Shaping an antibody Fv against a streptococcal EIIA protein

The surface covered in these models is a lysine-rich helix, the loop that follows it and the start of the next helix, with a strand alongside. It belongs to EIIA 2 of the phosphoenolpyruvate-dependent sugar phosphotransferase system of Streptococcus. All structures and binding effects here are computed, not measured, and may be mistaken.

Target sequence: MKNKLFKVYANKEFQNQTEVYDFLAKKISLDKAEQEVIIQRFVNREQIGSIQISEKVIMPHVVASGYGNHIFLIRPKIPISNWSTQIGDVSIIIVIIFEENVSSEIKSRLNNLIKNLMNPEFITLLKKESQNNLINKLNEL

Starting Fv: VH: QVQLKQSDAELVKPGASVKISCKASGYISTRYARHWVKQKPEQGLDWIGYIRLYTGETKYNEKFKDKVTLTADKSSSTASMHLNSLTSEDSAVYFCKRSRGAEEYWGQGTTLTVSS VL: DILMTQSHKFMSTSVGDRVSITCKASQDIKEDVAWYQQKPGRSPKVLIYSADEQSTGVPDRFTGSGSGTDFTLTISNVQSEDLTDYFCQQSLDTPLTFGVGTKLELK

Backbone model:
Amino acid sequence: MKNKLFKVYANKEFQNQTEVYDFLAKKISLDKAEQEVIIQRFVNREQIGSIQISEKVIMPHVVASGYGNHIFLIRPKIPISNWSTQIGDVSIIIVIIFEENVSSEIKSRLNNLIKNLMNPEFITLLKKESQNNLINKLNEL
Amino acid sequence: QVQLKQSDAELVKPGASVKISCKASGYISTRYARHWVKQKPEQGLDWIGYIRLYTGETKYNEKFKDKVTLTADKSSSTASMHLNSLTSEDSAVYFCKRSRGAEEYWGQGTTLTVSS
Amino acid sequence: DILMTQSHKFMSTSVGDRVSITCKASQDIKEDVAWYQQKPGRSPKVLIYSADEQSTGVPDRFTGSGSGTDFTLTISNVQSEDLTDYFCQQSLDTPLTFGVGTKLELK
């Protein structure tokens, strides 16, 4: 059974960063105790450096053993205001979790995503497209 | 391949104590919690609690906290559950389990029979 | 404690059918529900977590849905090996609690 690399959540409501990280941890792990560790890894990542990649677009990312490979595209129904002291409003969240050793296929798909994120037309597409169209376009990468 | 191996079935007298062990084999990080679950015949599952092997941190279901003590030996990747003052109500199959991301591993179960 | 209620203890179906097993929480648990399968004499096996996420290696015919208090496990194209027990479990708050189960039987 193939793992789905990309998941899209275009209609969720989130009040703040904490709710987003709680949601992500629950989508990554079955175990409440492990979920707490995952949340802390994302919080710690933001203390190392900025996760913002363009206006209102952030890319939280970690490399960690035992959580699998995931790319989540989250577009909150209403943009999240005051994400952190360093980041204001957020309308697109691209979450990346990878194992330390990933296949060349997965590396290639990540590289293709990163290249597209440098294209303003792709950012516009992320902000406007339906959830079904987004997941189809991401799976083509 | 991760496997959880539990100790063998136990037949014990009321009032005794018992230790049920749960050892992980294969490559496994000790930071993950080891959970314990009780199942009586024709009944649902009861969550007992967990222990984090690396830190020794425990969390108990309140209804088991006077019955059960959880311990861990991180060098052997073994969690143990100690049950005291056994009664017939403690007769059940006891499982340990551990999750890693979207995967979950269960021990084979240990049947405890408390009989006079 | 959060009570998880499975209203049907037994459900009858046929191989090839689509069946839905339901679970109701006594309070809003968001998406914090898992579904387990258990065959006689065997350990439970998680099928679905976080309401709709498949565990690794679980066949595509098993899907989950729901949010809040009402949750559903759907088995499309039922196979003979699926005729066994299914439990829901909430993970919002400790103690973690399970439904009493639904046994899926051959019609």

Binder residues are marked VH or VL and numbered sequentially along each chain. Each candidate is made from the working design, the best so far, and compared with it. The starting Fv has no reliably modelled position on the target.

The VH S99G variant is predicted to bind worse and is dropped. Glycine removes a hydroxyl from CDR-H3 and frees its backbone, but neither version docks convincingly, so contacts offer no explanation.

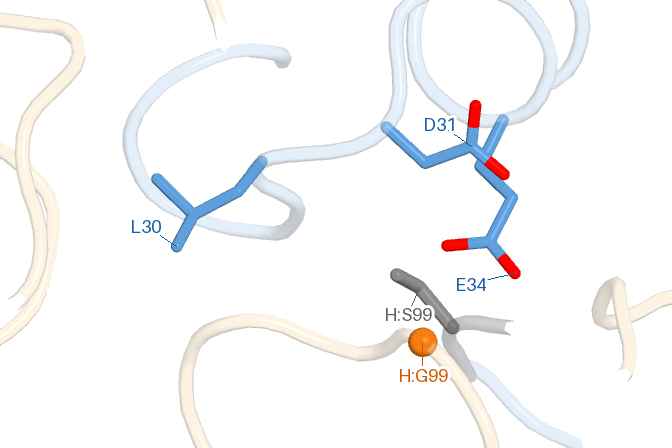
VH S99G near target L30, D31 and E34, with the old side chain gray, the new one orange and target residues blue. Dashes in these pictures mark polar contacts in a single prediction; only those that persist from model to model count as bonds in the text.

For VH R31I/VL S50Y, the computed outcome is a likely looser binder. CDR-H1 trades a positive charge for a hydrophobic branch and CDR-L2 gains a ring, while the placement stays uncertain.

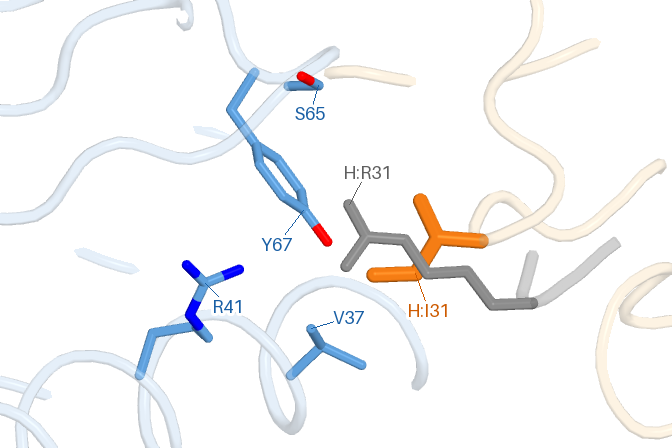
VH R31I with target V37, R41, S65 and Y67.

Set against the working design, VL Y49D ranks lower for predicted binding. A framework aromatic becomes a short acid, with no dependable interface to interpret.

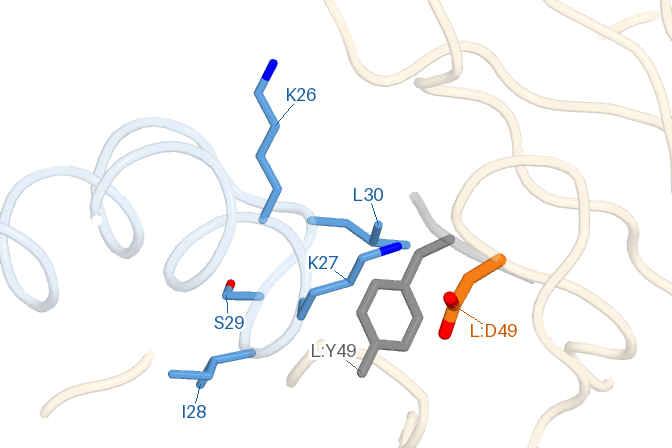
VL Y49D beside target K26 through L30.

VH A33K/VL Y49D probably impairs binding. Pairing that acid with a lysine in CDR-H1 leaves the complex unsettled.

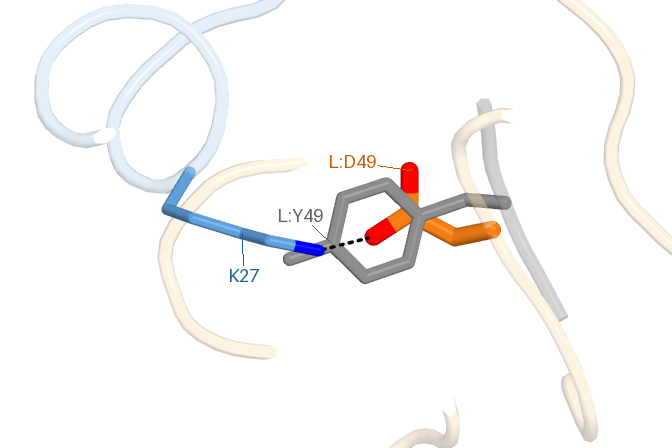
VL Y49D and target K27, with the old binder laid onto the new pose.

With VH R31Y/VL Y49D, predicted binding goes down. An aromatic in CDR-H1 brings no clear docking either, and the starting Fv remains the working design.

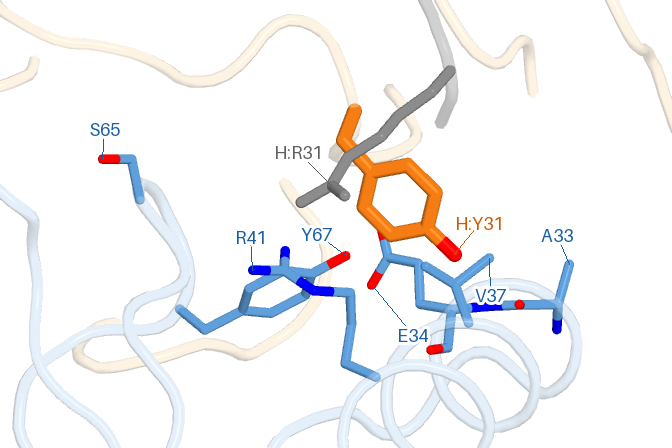
VH R31Y with target A33, E34, V37, R41, S65 and Y67.

Once VH S29Y/VL E53V is introduced, binding is expected to increase greatly. A credible complex now appears, in which VL V53 of CDR-L2 rests against target K27, while VH Y29 of CDR-H1 makes no consistent contact. Lysine carries its charge at the end of a hydrocarbon stem, and valine can plausibly pack along that stem. The swaps arrive together, however, so neither can claim the gain. Both enter the working design.

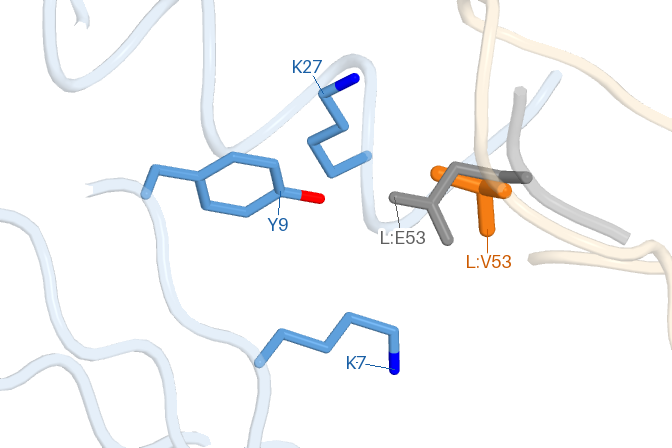
VL E53V with target K7, Y9 and K27.

The VH R52F/VL T56E variant is predicted to bind far worse and is discarded. VH R52 in CDR-H2 only grazes target D31 and A33, and VL T56 in CDR-L2 has no regular partner, yet the candidate no longer docks reliably. Removing a positive charge near an aspartate may matter, but such light contacts explain little of so large a loss.

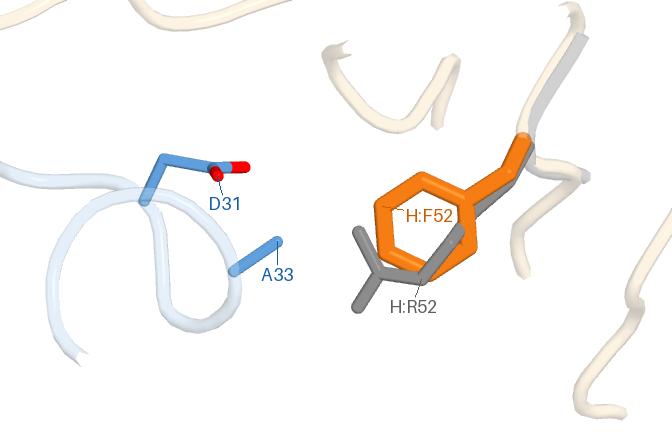
VH R52F with target D31 and A33.

Applied to the present working design, VL Y49D likely gives a much looser binder. This time the tyrosine's role is visible: it lies against target K27 and L30 and hydrogen-bonds to the K27 backbone. With aspartate, the defined pose disappears. An acid might seem a good match for a lysine-rich helix, but it presumably lacks both the reach for that bond and the ring's broad packing face.

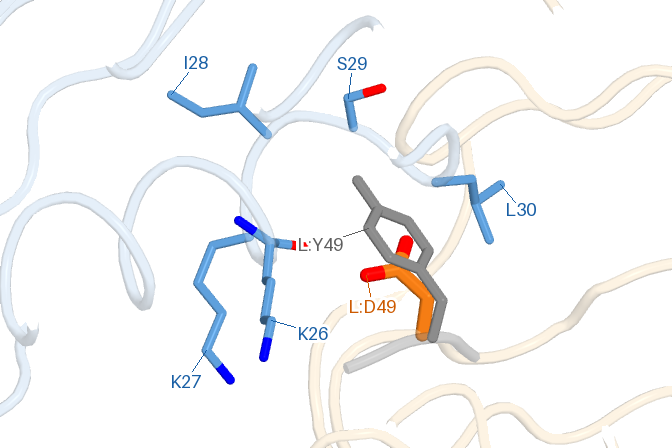
VL Y49D beside target K26 through L30, with the variant laid onto the earlier design's pose.

Compared with the working design, VL V53G ranks lower for modelled binding. Valine's packing on target K27 gives way to a faint touch on target K7, and VH G101 loses a backbone hydrogen bond to target S29. This single swap suggests that the valine side chain makes a contribution of its own, so it stays.

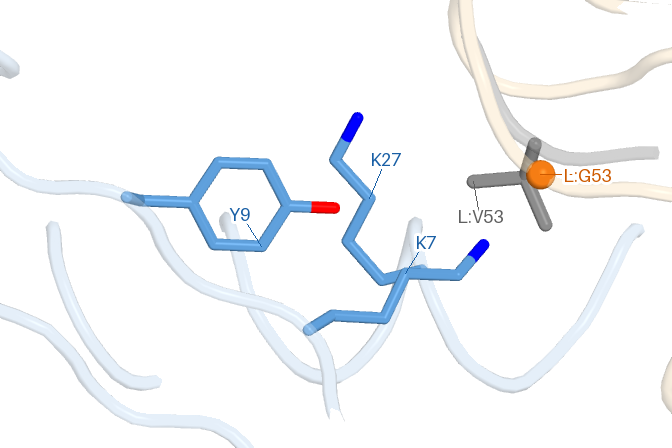
VL V53G with target K7, Y9 and K27.

VL E31V probably weakens binding. The CDR-L1 glutamate forms a salt bridge with target K12 and leans on target F23, whereas valine merely brushes target F23 and K26. VL D32 gains a salt bridge to target K32 and VL S50 packs on target K26, apparently without making up the loss. This position seems to need the length and charge of the glutamate, which is kept.

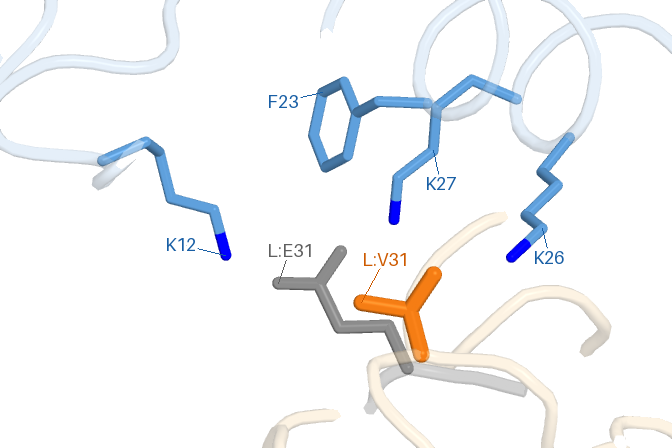
VL E31V with target K12, F23, K26 and K27.

With VL L96Y, predicted binding goes up. The CDR-L3 leucine has no lasting contact, but the longer tyrosine reaches target K32, its ring offering a flat surface for the lysine to lie on. VH R52 also gains a salt bridge to target D31. The VH G101 bond to target S29 is lost here too, so it appears dispensable. The tyrosine joins the working design.

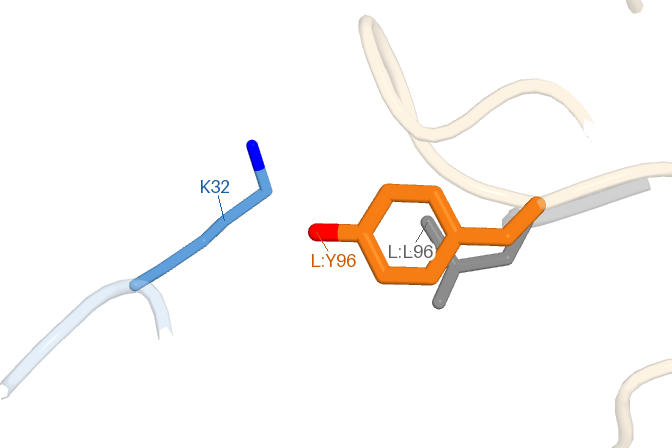
VL L96Y with target K32.

After VL D52E/VL S91T, binding is expected to stay about level. In CDR-L2, the longer acid keeps its hydrogen bond and packing with target Y9 and its salt bridge to target K27, and adds a bridge to target K7. In CDR-L3, threonine preserves serine's backbone hydrogen bond with target K32. VL E31 and VL S50 gain polar contacts with target K27, but give up their respective contacts with target F23 and the K26 backbone. Gains and losses may cancel, and neither swap is adopted.

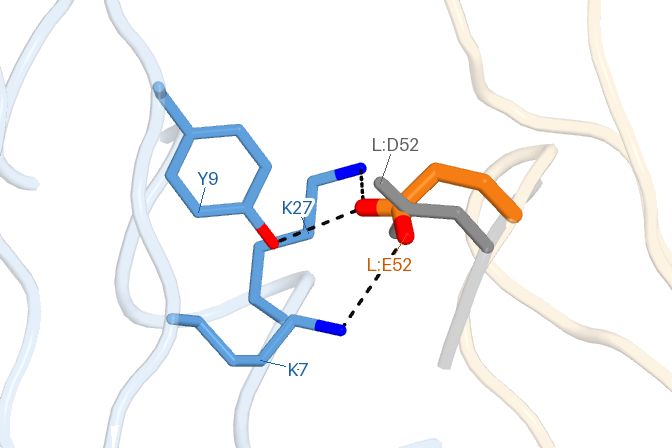
VL D52E with target K7, Y9 and K27.

The VH A33L/VH E103K variant is predicted to bind better and is kept. In CDR-H1, alanine scarcely meets target D31, while leucine packs on target A33 and makes a backbone hydrogen bond with D31. VH 103 in CDR-H3 only skims target L30 with either side chain, though lysine may suit the acidic neighbourhood better. VH R52 moves its salt bridge from target D31 to E36, and VL V46 now packs on target L30. A snugger fit around the loop is a reasonable inference, but the credit belongs to the pair.

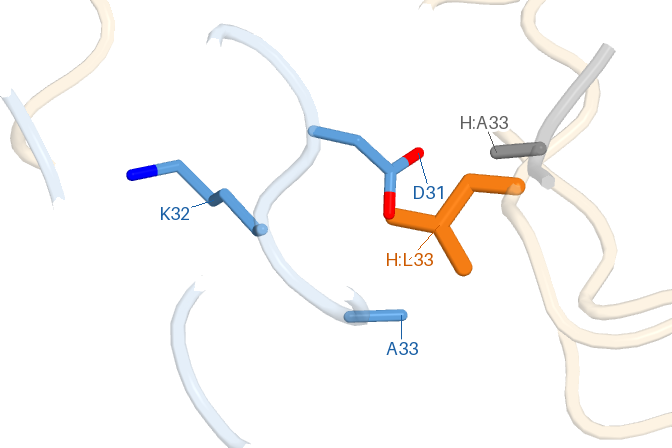
VH A33L with target D31, K32 and A33.

For VH R31N/VL D52E, the computed binding is about on par with the working design, which stands. VH 31 loses a marginal touch on target A33, and VH R52 stops packing there. VL E52 keeps the aspartate's bonds to target Y9 and K27, adding packing on Y9 and again a bridge to target K7. In neither pairing does that extra bridge come with a net predicted benefit.

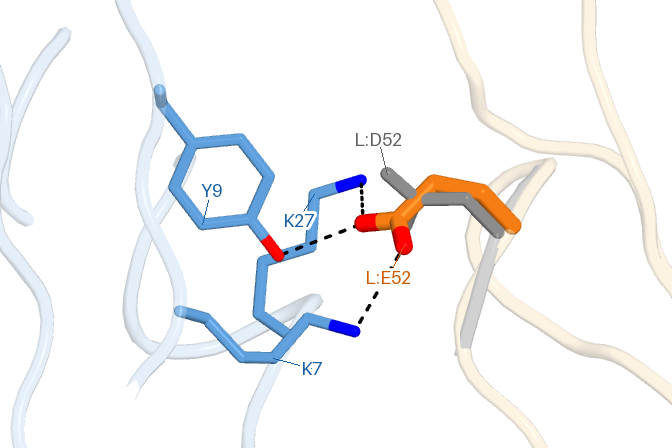
VL D52E with target K7, Y9 and K27.

Judged against the working design, VH R52Q/VL D52W ranks far lower for predicted binding. VH R52 packs on target A33 and pairs with target E36, while VL D52 bonds to target Y9 and K27. Neither glutamine nor bulky tryptophan can form a salt bridge, and the candidate has no trustworthy pose. Either swap, or both, could be responsible.

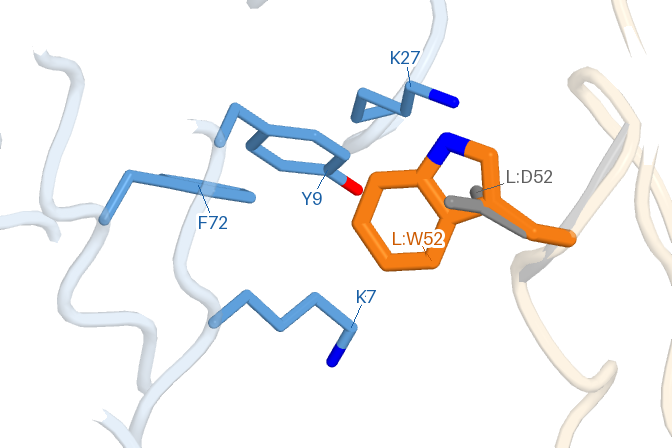
VL D52W with target K7, Y9, K27 and F72, the variant laid onto the earlier design's pose.

VH S99G/VL S50N probably impairs binding severely. VH S99 packs on target L30 and D31, but glycine retains only a slight touch on D31. VL N50 still lies against the helix and keeps the backbone bond with target K27, yet loses serine's bond to the target K26 backbone. Also gone are the hydrogen bonds from VH Y32 to target E34 and from VL D52 to target Y9, and VL Y49's packing on target K27. The serines may help seat their neighbours, though their shares cannot be separated.

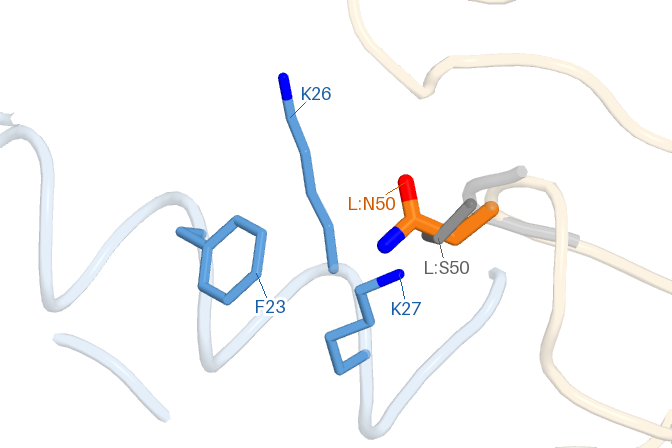
VL S50N with target F23, K26 and K27.

The best design overall therefore carries VH S29Y/A33L/E103K and VL E53V/L96Y. It has a confidently modelled interface and is predicted to bind far better than the starting Fv.

Final Fv: VH: QVQLKQSDAELVKPGASVKISCKASGYIYTRYLRHWVKQKPEQGLDWIGYIRLYTGETKYNEKFKDKVTLTADKSSSTASMHLNSLTSEDSAVYFCKRSRGAKEYWGQGTTLTVSS VL: DILMTQSHKFMSTSVGDRVSITCKASQDIKEDVAWYQQKPGRSPKVLIYSADVQSTGVPDRFTGSGSGTDFTLTISNVQSEDLTDYFCQQSLDTPYTFGVGTKLELK

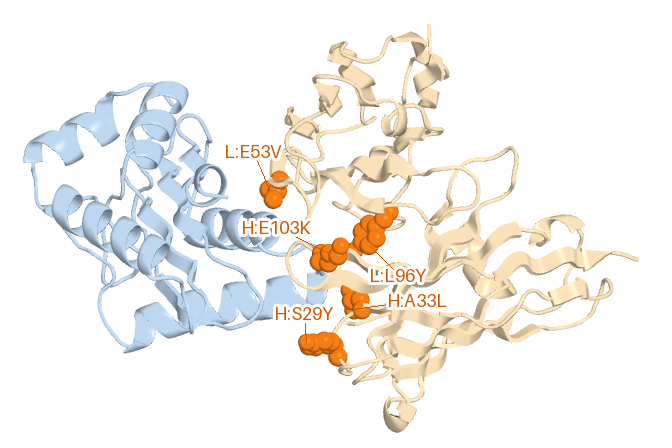
The whole final complex, with the target pale blue, the binder pale orange and side chains that differ from the start as orange spheres.

For this target, the predictions favor a binder that treats lysines as packing surfaces as well as charges. Target K27 takes an aromatic at VL 49, a small hydrophobe at VL 53 and a serine at VL 50, while target K32 takes a tyrosine at VL 96. Acids complement the basic surface, with VL E31 at target K12, VL D32 at K26, VL D60 at K4, and either aspartate or glutamate at VL 52 for Y9 and K27.

Along target L30 to E36, the models favor close packing and hydrogen bonds from VH Y32, L33, S99 and G101, with VH R52 supplying a positive charge. They disfavor an acid at VL 49, valine at VL 31 and glycine at VL 53 or VH 99. Neutral replacements at VH 52 or VL 52, and asparagine at VL 50, are also best avoided, although that evidence comes only from paired swaps.